Interviewer: What surface of the target does this nanobody cover?

Designer: A mostly helical face of a bacterial AraC/XylS-type helix-turn-helix domain, where leucines, valines and aromatic rings lie among charged and polar side chains. All the structures and binding outcomes here are computed, not measured.

Interviewer: The target sequence is: MQAHLDTDLSLDDLAQQVGMSTYHFSRLFKQSTGESPNQYVVRLRIEAAKRLLRETDLGVLEVASSVGYNSPSHLATQFKPLTGVTPSAYRHTR

The starting nanobody is: QVQLQESGGGLVQAGGSLRLSCAASEHLFNLLLLGWFRQAPGKEREFVAAILWDGAATYYADSVKGRFTISRDNAKRTQYLQMSSLKPEDTAVYYCAARALAYRSSRPDGFNYWGQGTQVTVSS

The two are predicted to dock like this:
């Protein structure tokens, strides 16, 4: 349920912006980055969230919205598989 | 929110080079997809180049491949378009553009932040 509370970039949208078919864009994107667009975006957002959690006093809700998620639970669902801990737990490390 | 400021435009002879710069006011700069578009008089705005959020890959319109290079410097919050082997057909207003992954309210409908444009004129 919560995994569908926010909209990630669609391949159609990204492809349109760079003047390619979705099929062509997806293949080049993965060839260039080693990841799908969705995986890539999640990784970038989680890297930014880690920085905000360590370097600011923003609440987890504001961290989530700042990096493009609509709730703390949506952030946590993406954050924990990549970091091993919840956003709240991560904040309490250095 | 995101403010973009282009510089580096001007008049140049065919075969010449220019470097365009675009400074961004965004503290989460590494979450910006960055690009350049251009618009010649009487034509629709067209895509020129884009660079992924972390710089892992770049994309170019066919008309500029091999002549233009896009780059970004996340520490300076600036992107660049190095233009070489310029042709009169490259004459246009060049726009810096960005798409943010940050802010829950950002919409996924493409480049949503735009600079004011900088004129590039290539004389024959």
């Amino acid at each position: 349920m919560q995994a569908h509370l926010d909209t990630d970039l669609s391949l159609d949208d990204l492809a349109q912006q760079v003047g390619m078919s979705t099929y062509h864009f997806s293949r080049l994107f993965k060839q260039s980055t080693g990841e799908s667009p969705n995986q890539y975006v999640v990784r970038l957002r989680i890297e930014a969230a880690k920085r905000l959690l360590r370097e600011t006093d923003l609440g987890v809700l504001e961290v989530a919205s700042s990096v493009g998620y609509n709730s703390p639970s949506h952030l946590a669902t993406q954050f924990k598989p990549l970091t091993g801990v919840t956003p709240s737990a991560y904040r309490h490390t250095r | 929110q995101v403010q973009l400021q282009e510089s580096g435009g001007g008049l140049v002879q065919a075969g010449g080079s220019l470097r365009l710069s675009c400074a961004a006011s965004e503290h989460l700069f590494n979450l910006l997809l960055l690009g350049w578009f251009r618009q010649a008089p009487g034509k629709e705005r067209e895509f020129v180049a884009a660079i992924l959020w972390d710089g892992a890959a770049t994309y170019y319109a066919d008309s500029v491949k091999g002549r233009f290079t896009i780059s970004r410097d996340n520490a300076k919050r600036t992107q660049y378009l190095q233009m070489s082997s310029l042709k009169p057909e490259d004459t246009a207003v060049y726009y810096c553009a960005a798409r943010a992954l940050a802010y829950r309210s950002s919409r996924p409908d493409g480049f949503n932040y735009w600079g004011q444009g900088t004129q590039v004129t290539v004389s024959s």

Numbering runs sequentially along each chain, and each step is compared with the parent, the best design so far. Would swapping G to S at position 110 give me a better predicted binder?

Designer: No, a worse one, so the parent stays. In CDR3, glycine grazes target D13 and Q17, while serine rests against D13 and L14. The pose shifts, and binder W53 and D54 lose their bonds to target Y40 and R43, which may outweigh the gain.

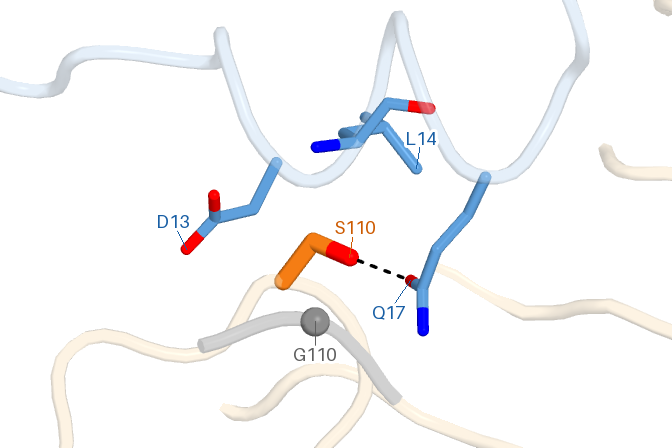
G to S at position 110, with the old residue gray, the new one orange, and target D13, L14 and Q17 blue. Only one of the repeated predictions is pictured each time, with dashes for its possible hydrogen bonds; a bond that most other predictions lack is treated as absent in the text.

Interviewer: True or false: A to I at position 57 with Y to L at position 103 strengthens predicted binding.

Designer: False; it gets far weaker. Binder A57 only brushes target S32, and binder Y103 skims target S65, S66 and G68. The variant cannot be placed reliably, and such light contacts don't explain why.

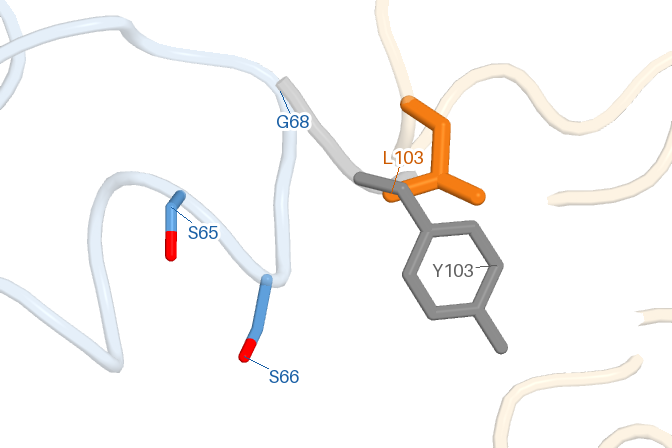
Y to L at position 103, laid onto the parent's pose near target S65, S66 and G68.

Interviewer: Good or bad for binding: G to K at position 55?

Designer: Bad, by prediction. This CDR2 glycine has no lasting target contact, yet lysine leaves the pose uncertain. Perhaps the loop needs glycine's backbone freedom.

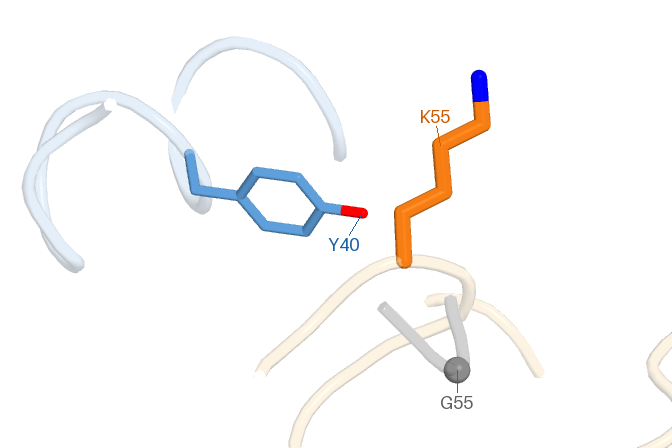
G to K at position 55, with target Y40.

Interviewer: Is the variant with L to W at position 33 and P to G at position 108 stronger than the parent?

Designer: Yes, it is predicted stronger and becomes the parent. In CDR1, leucine hardly reaches target L14, whereas tryptophan lies against L11 and L14. Binder position 108 gives up a faint contact with target D13. The pose shifts, bringing binder L32 onto target V41 and taking binder L31 off target L44 and A48. The larger ring plausibly fills hydrophobic space, though either swap could contribute.

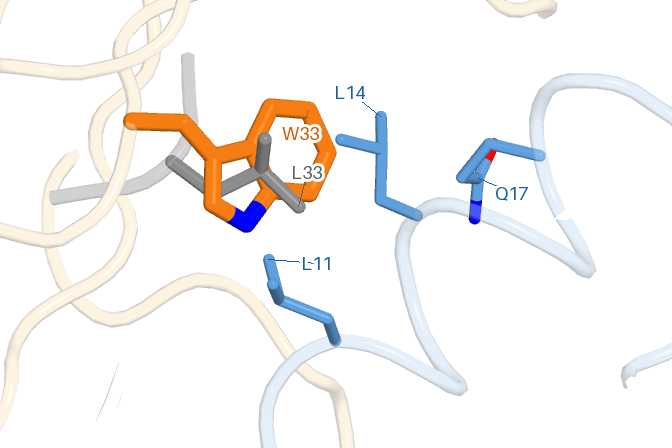
L to W at position 33, with target L11, L14 and Q17.

Interviewer: Would F to L at position 29, A to S at position 57 and Y to N at position 59 give me a better binder?

Designer: No, a far worse one is predicted, with no dependable pose. In the parent, binder F29 meets target L52, binder A57 grazes target S32 and T33, and binder Y59 covers target L14, V18 and F25. Small, polar asparagine seems ill suited to that greasy patch, but its effect isn't isolated.

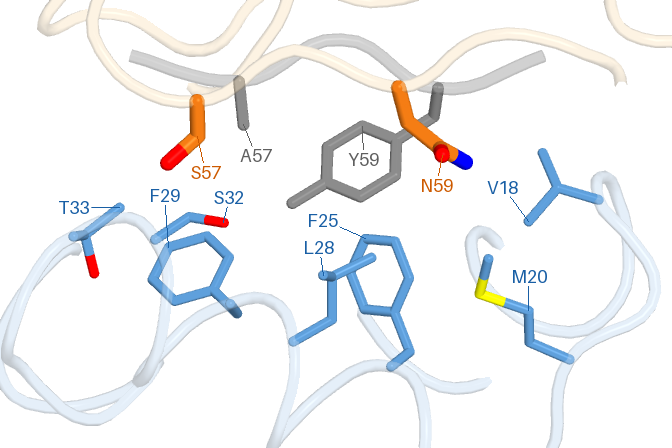
Y to N at position 59 and A to S at position 57, with target V18, F25, S32 and T33.

Interviewer: True or false: F to L at position 29, D to Q at position 109 and G to S at position 110 together strengthen binding.

Designer: True, predicted binding improves, and all three carry forward. Binder S110 hydrogen-bonds to target D13 and nestles against D13 and L14, while binder Q109 makes a backbone hydrogen bond with target S10. Position 29 lets go of target L52, but binder N30 and L32 gain bonds to target R51 and Y40. The same serine hurts the starting design, so its value apparently depends on the surrounding residues.

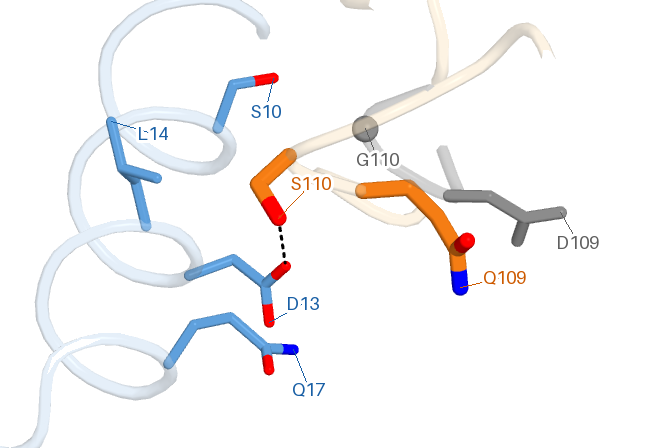
G to S at position 110 and D to Q at position 109, with target S10, D13 and L14.

Interviewer: Good or bad: W to Y at position 33, A to T at position 57 and G to W at position 108?

Designer: Very bad in the prediction, which finds no trustworthy pose. The parent's W33 sits on target S10, L11 and L14, its A57 brushes target S32 and T33, and its G108 skims target D6, L9, S10 and D13. A smaller ring at 33 or crowding at 108 could be responsible.

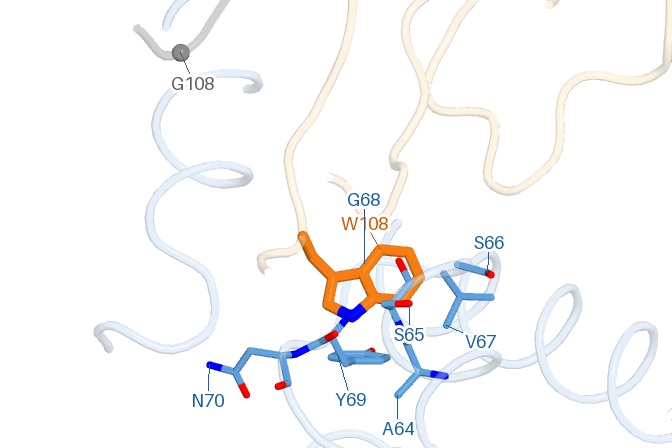
G to W at position 108, laid onto the parent's pose, with target A64 through N70.

Interviewer: Is the variant with L to M at position 101 a stronger binder than the parent?

Designer: Yes, stronger as modelled, and it is the new parent. This CDR3 residue keeps target L44, R45 and V67 and adds A48, while binder W53 gains contact with target L44. Methionine is longer, unbranched and flexible, so it probably fits further into this largely hydrophobic patch.

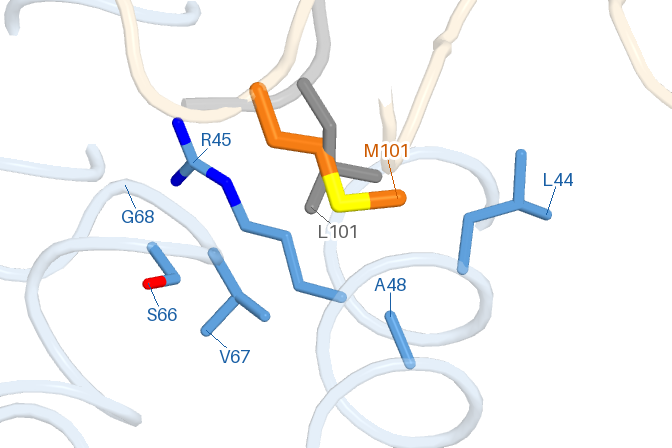
L to M at position 101, with target L44, R45, A48 and V67.

Interviewer: Would G to L at position 108 give me a better binder?

Designer: No, a far worse one by prediction. Glycine lies lightly against target L9, S10 and D13. Leucine ends up in a different pose, against target R45 and V67, with a backbone bond to S66. Those new contacts may simply reflect a side chain that doesn't fit the parent's arrangement.

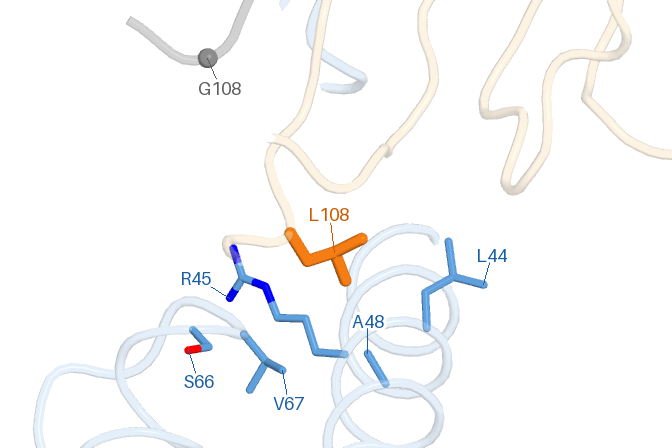
G to L at position 108, with the parent laid onto the new pose near target R45, S66 and V67.

Interviewer: True or false: Y to I at position 59 strengthens binding.

Designer: False; computed binding gets far weaker. The CDR2 tyrosine covers target V18 and F25, and with isoleucine no convincing pose emerges. Hydrophobicity alone seems insufficient, so the ring's reach and flat shape probably matter.

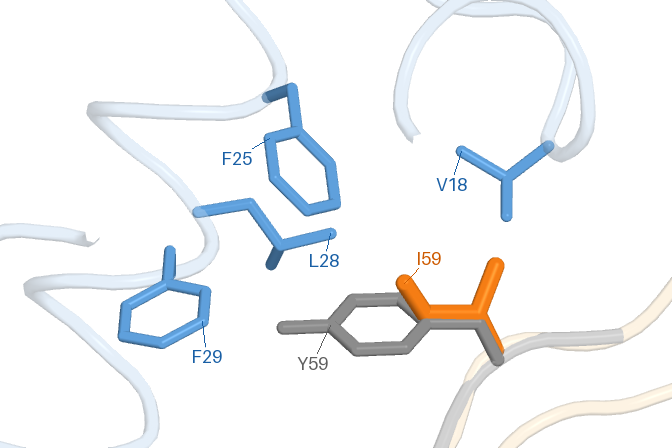
Y to I at position 59, laid onto the parent's pose near target V18 and F25.

Interviewer: Good or bad: S to K at position 105 with G to L at position 108?

Designer: Very bad for predicted binding. Neither residue at 105 holds a target contact. Position 108 again leaves target L9, S10 and D13, now just grazing R45 and G68, and the shifted pose takes binder W33 off target L11. Leucine alone is already very damaging, so lysine's share is unclear.

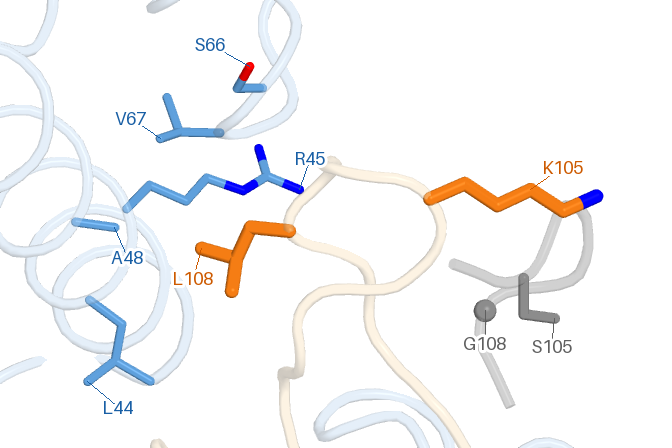
G to L at position 108 and S to K at position 105, with the parent laid onto the new pose near target R45 and V67.

Interviewer: Is the variant with L to P at position 52 stronger than the parent?

Designer: No, it is predicted far weaker. Binder L52 rests on the rings of target F29 and Y40, and proline leaves the pose unresolved. It may both remove that packing and distort CDR2.

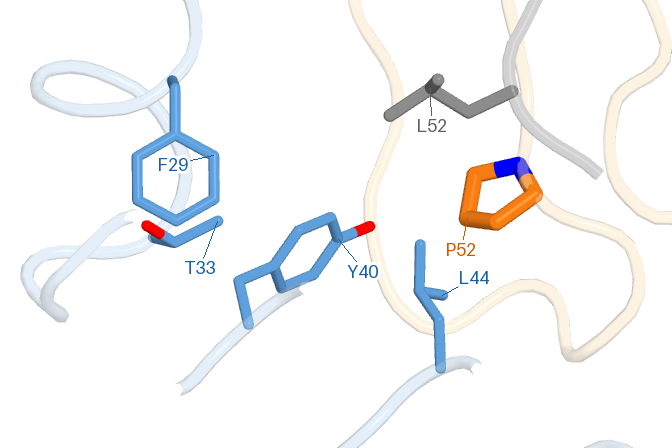
L to P at position 52, with target F29 and Y40.

Interviewer: Would W to T at position 53 give me a better binder?

Designer: No, a worse one is expected. Threonine keeps the backbone bond to target Y40 and adds another hydrogen bond there, but lacks tryptophan's packing against target L44. Binder N30 also leaves target A48. The polar gain apparently doesn't repay the lost packing.

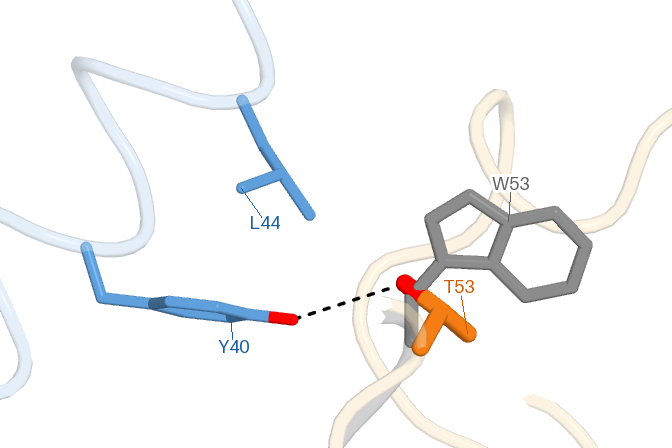
W to T at position 53, with target Y40 and L44.

Interviewer: True or false: W to L at position 33, M to L at position 101 and S to G at position 110 together strengthen binding.

Designer: False; modelled binding gets far weaker. Position 33 loses target L11, position 101 loses target A48, and position 110 trades its hold on target D13 and L14 for a backbone bond to Q17. The pose shifts too, plausibly because several anchors loosen at once.

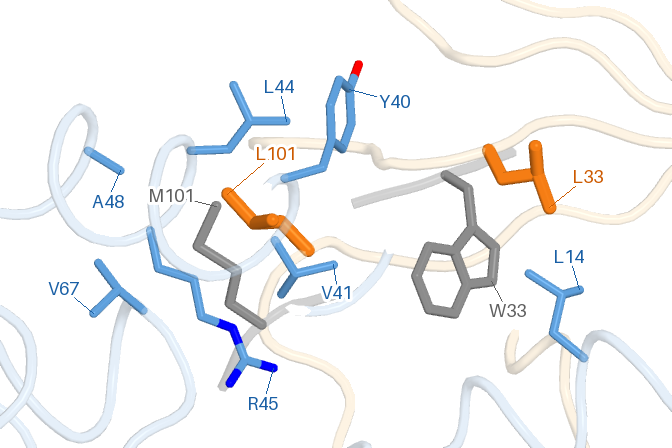
M to L at position 101 and W to L at position 33, with target L14, L44, R45 and A48.

Interviewer: Good or bad: N to F at position 30, L to K at position 52 and G to R at position 108?

Designer: Very bad as computed, with no reliable placement. The parent's N30 meets target A48, its L52 meets target F29 and Y40, and its G108 skims target L9, S10 and D13. Added bulk at 30 or 108, or charge at 52, could each be to blame.

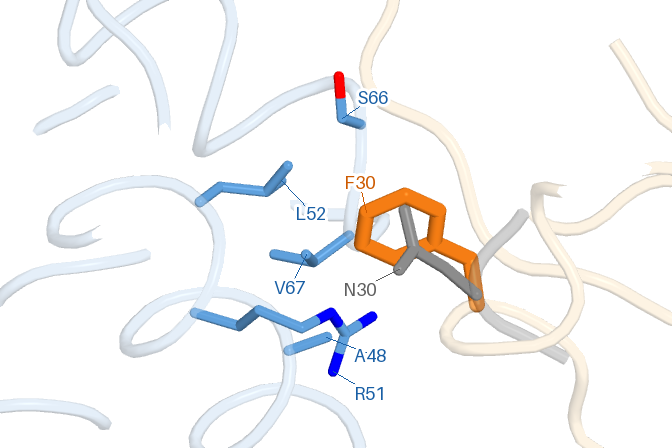
N to F at position 30, laid onto the parent's pose near target A48, R51 and L52.

Interviewer: Is the variant with W to L at position 33 and M to L at position 101 stronger than the parent?

Designer: No, it is predicted weaker. The leucines miss target L11, A48 and V67, and the pose shifts. The drop is milder than when binder S110 also becomes glycine, which suggests that the serine helps in this setting.

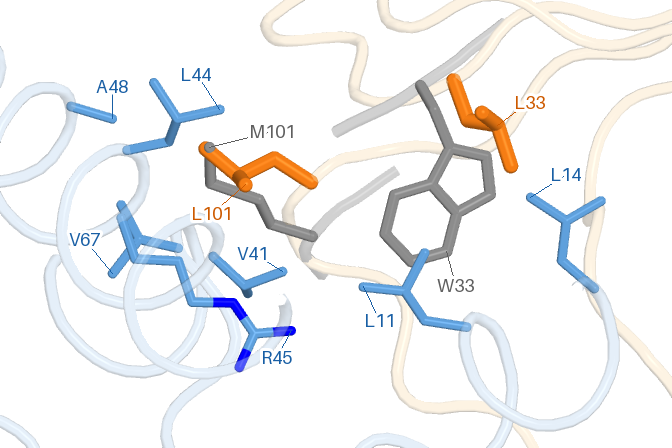
M to L at position 101 and W to L at position 33, with target L11, L14, A48 and V67.

Interviewer: Would M to L at position 101 with Q to D at position 109 give me a better binder?

Designer: No, a worse one by prediction. Leucine gains a backbone bond to target R45 but loses A48 and V67. Aspartate makes a backbone bond to target S10, which this parent's glutamine only brushes. Losing methionine could account for the result, so glutamine's own value remains uncertain.

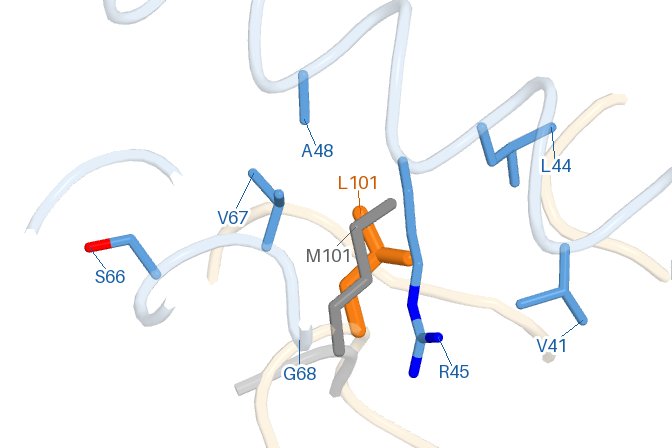
M to L at position 101, with target L44, R45, A48 and V67.

Interviewer: Which design comes out best overall?

Designer: The one carrying F to L at position 29, L to W at position 33, L to M at position 101, P to G at position 108, D to Q at position 109 and G to S at position 110. It is predicted to bind far better than the start, with a confidently modelled interface.

Its sequence is: QVQLQESGGGLVQAGGSLRLSCAASEHLLNLLWLGWFRQAPGKEREFVAAILWDGAATYYADSVKGRFTISRDNAKRTQYLQMSSLKPEDTAVYYCAARAMAYRSSRGQSFNYWGQGTQVTVSS

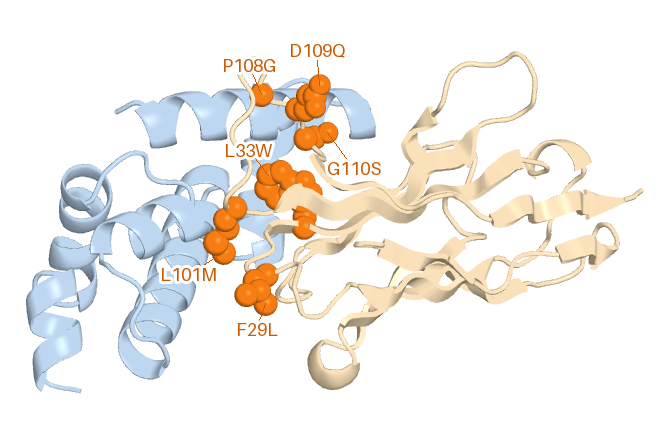
The final complex, with the target pale blue, the binder pale orange, and side chains that differ from the start as orange spheres.

Interviewer: What does this target want from a binder?

Designer: The predictions favor well-fitted hydrophobic side chains across its helices. They favor methionine at binder position 101 for target L44, R45, A48 and V67, and probably tryptophan at 33 for target L11 and L14, though that swap never appears alone. In CDR2, they favor leucine at 52 against target F29 and Y40, tryptophan at 53 against target L44, and tyrosine at 59 over target V18 and F25.

Polar contacts complete the modelled interface. Binder S110 bonds to target D13 when its surroundings suit it, binder D54 forms a salt bridge with target R43, and binder L32 and W53 make backbone bonds to target Y40.

The predictions disfavor lysine in place of glycine at binder position 55, bulk at 108, proline at 52, and giving up the rings at 53 or 59, even for an extra hydrogen bond.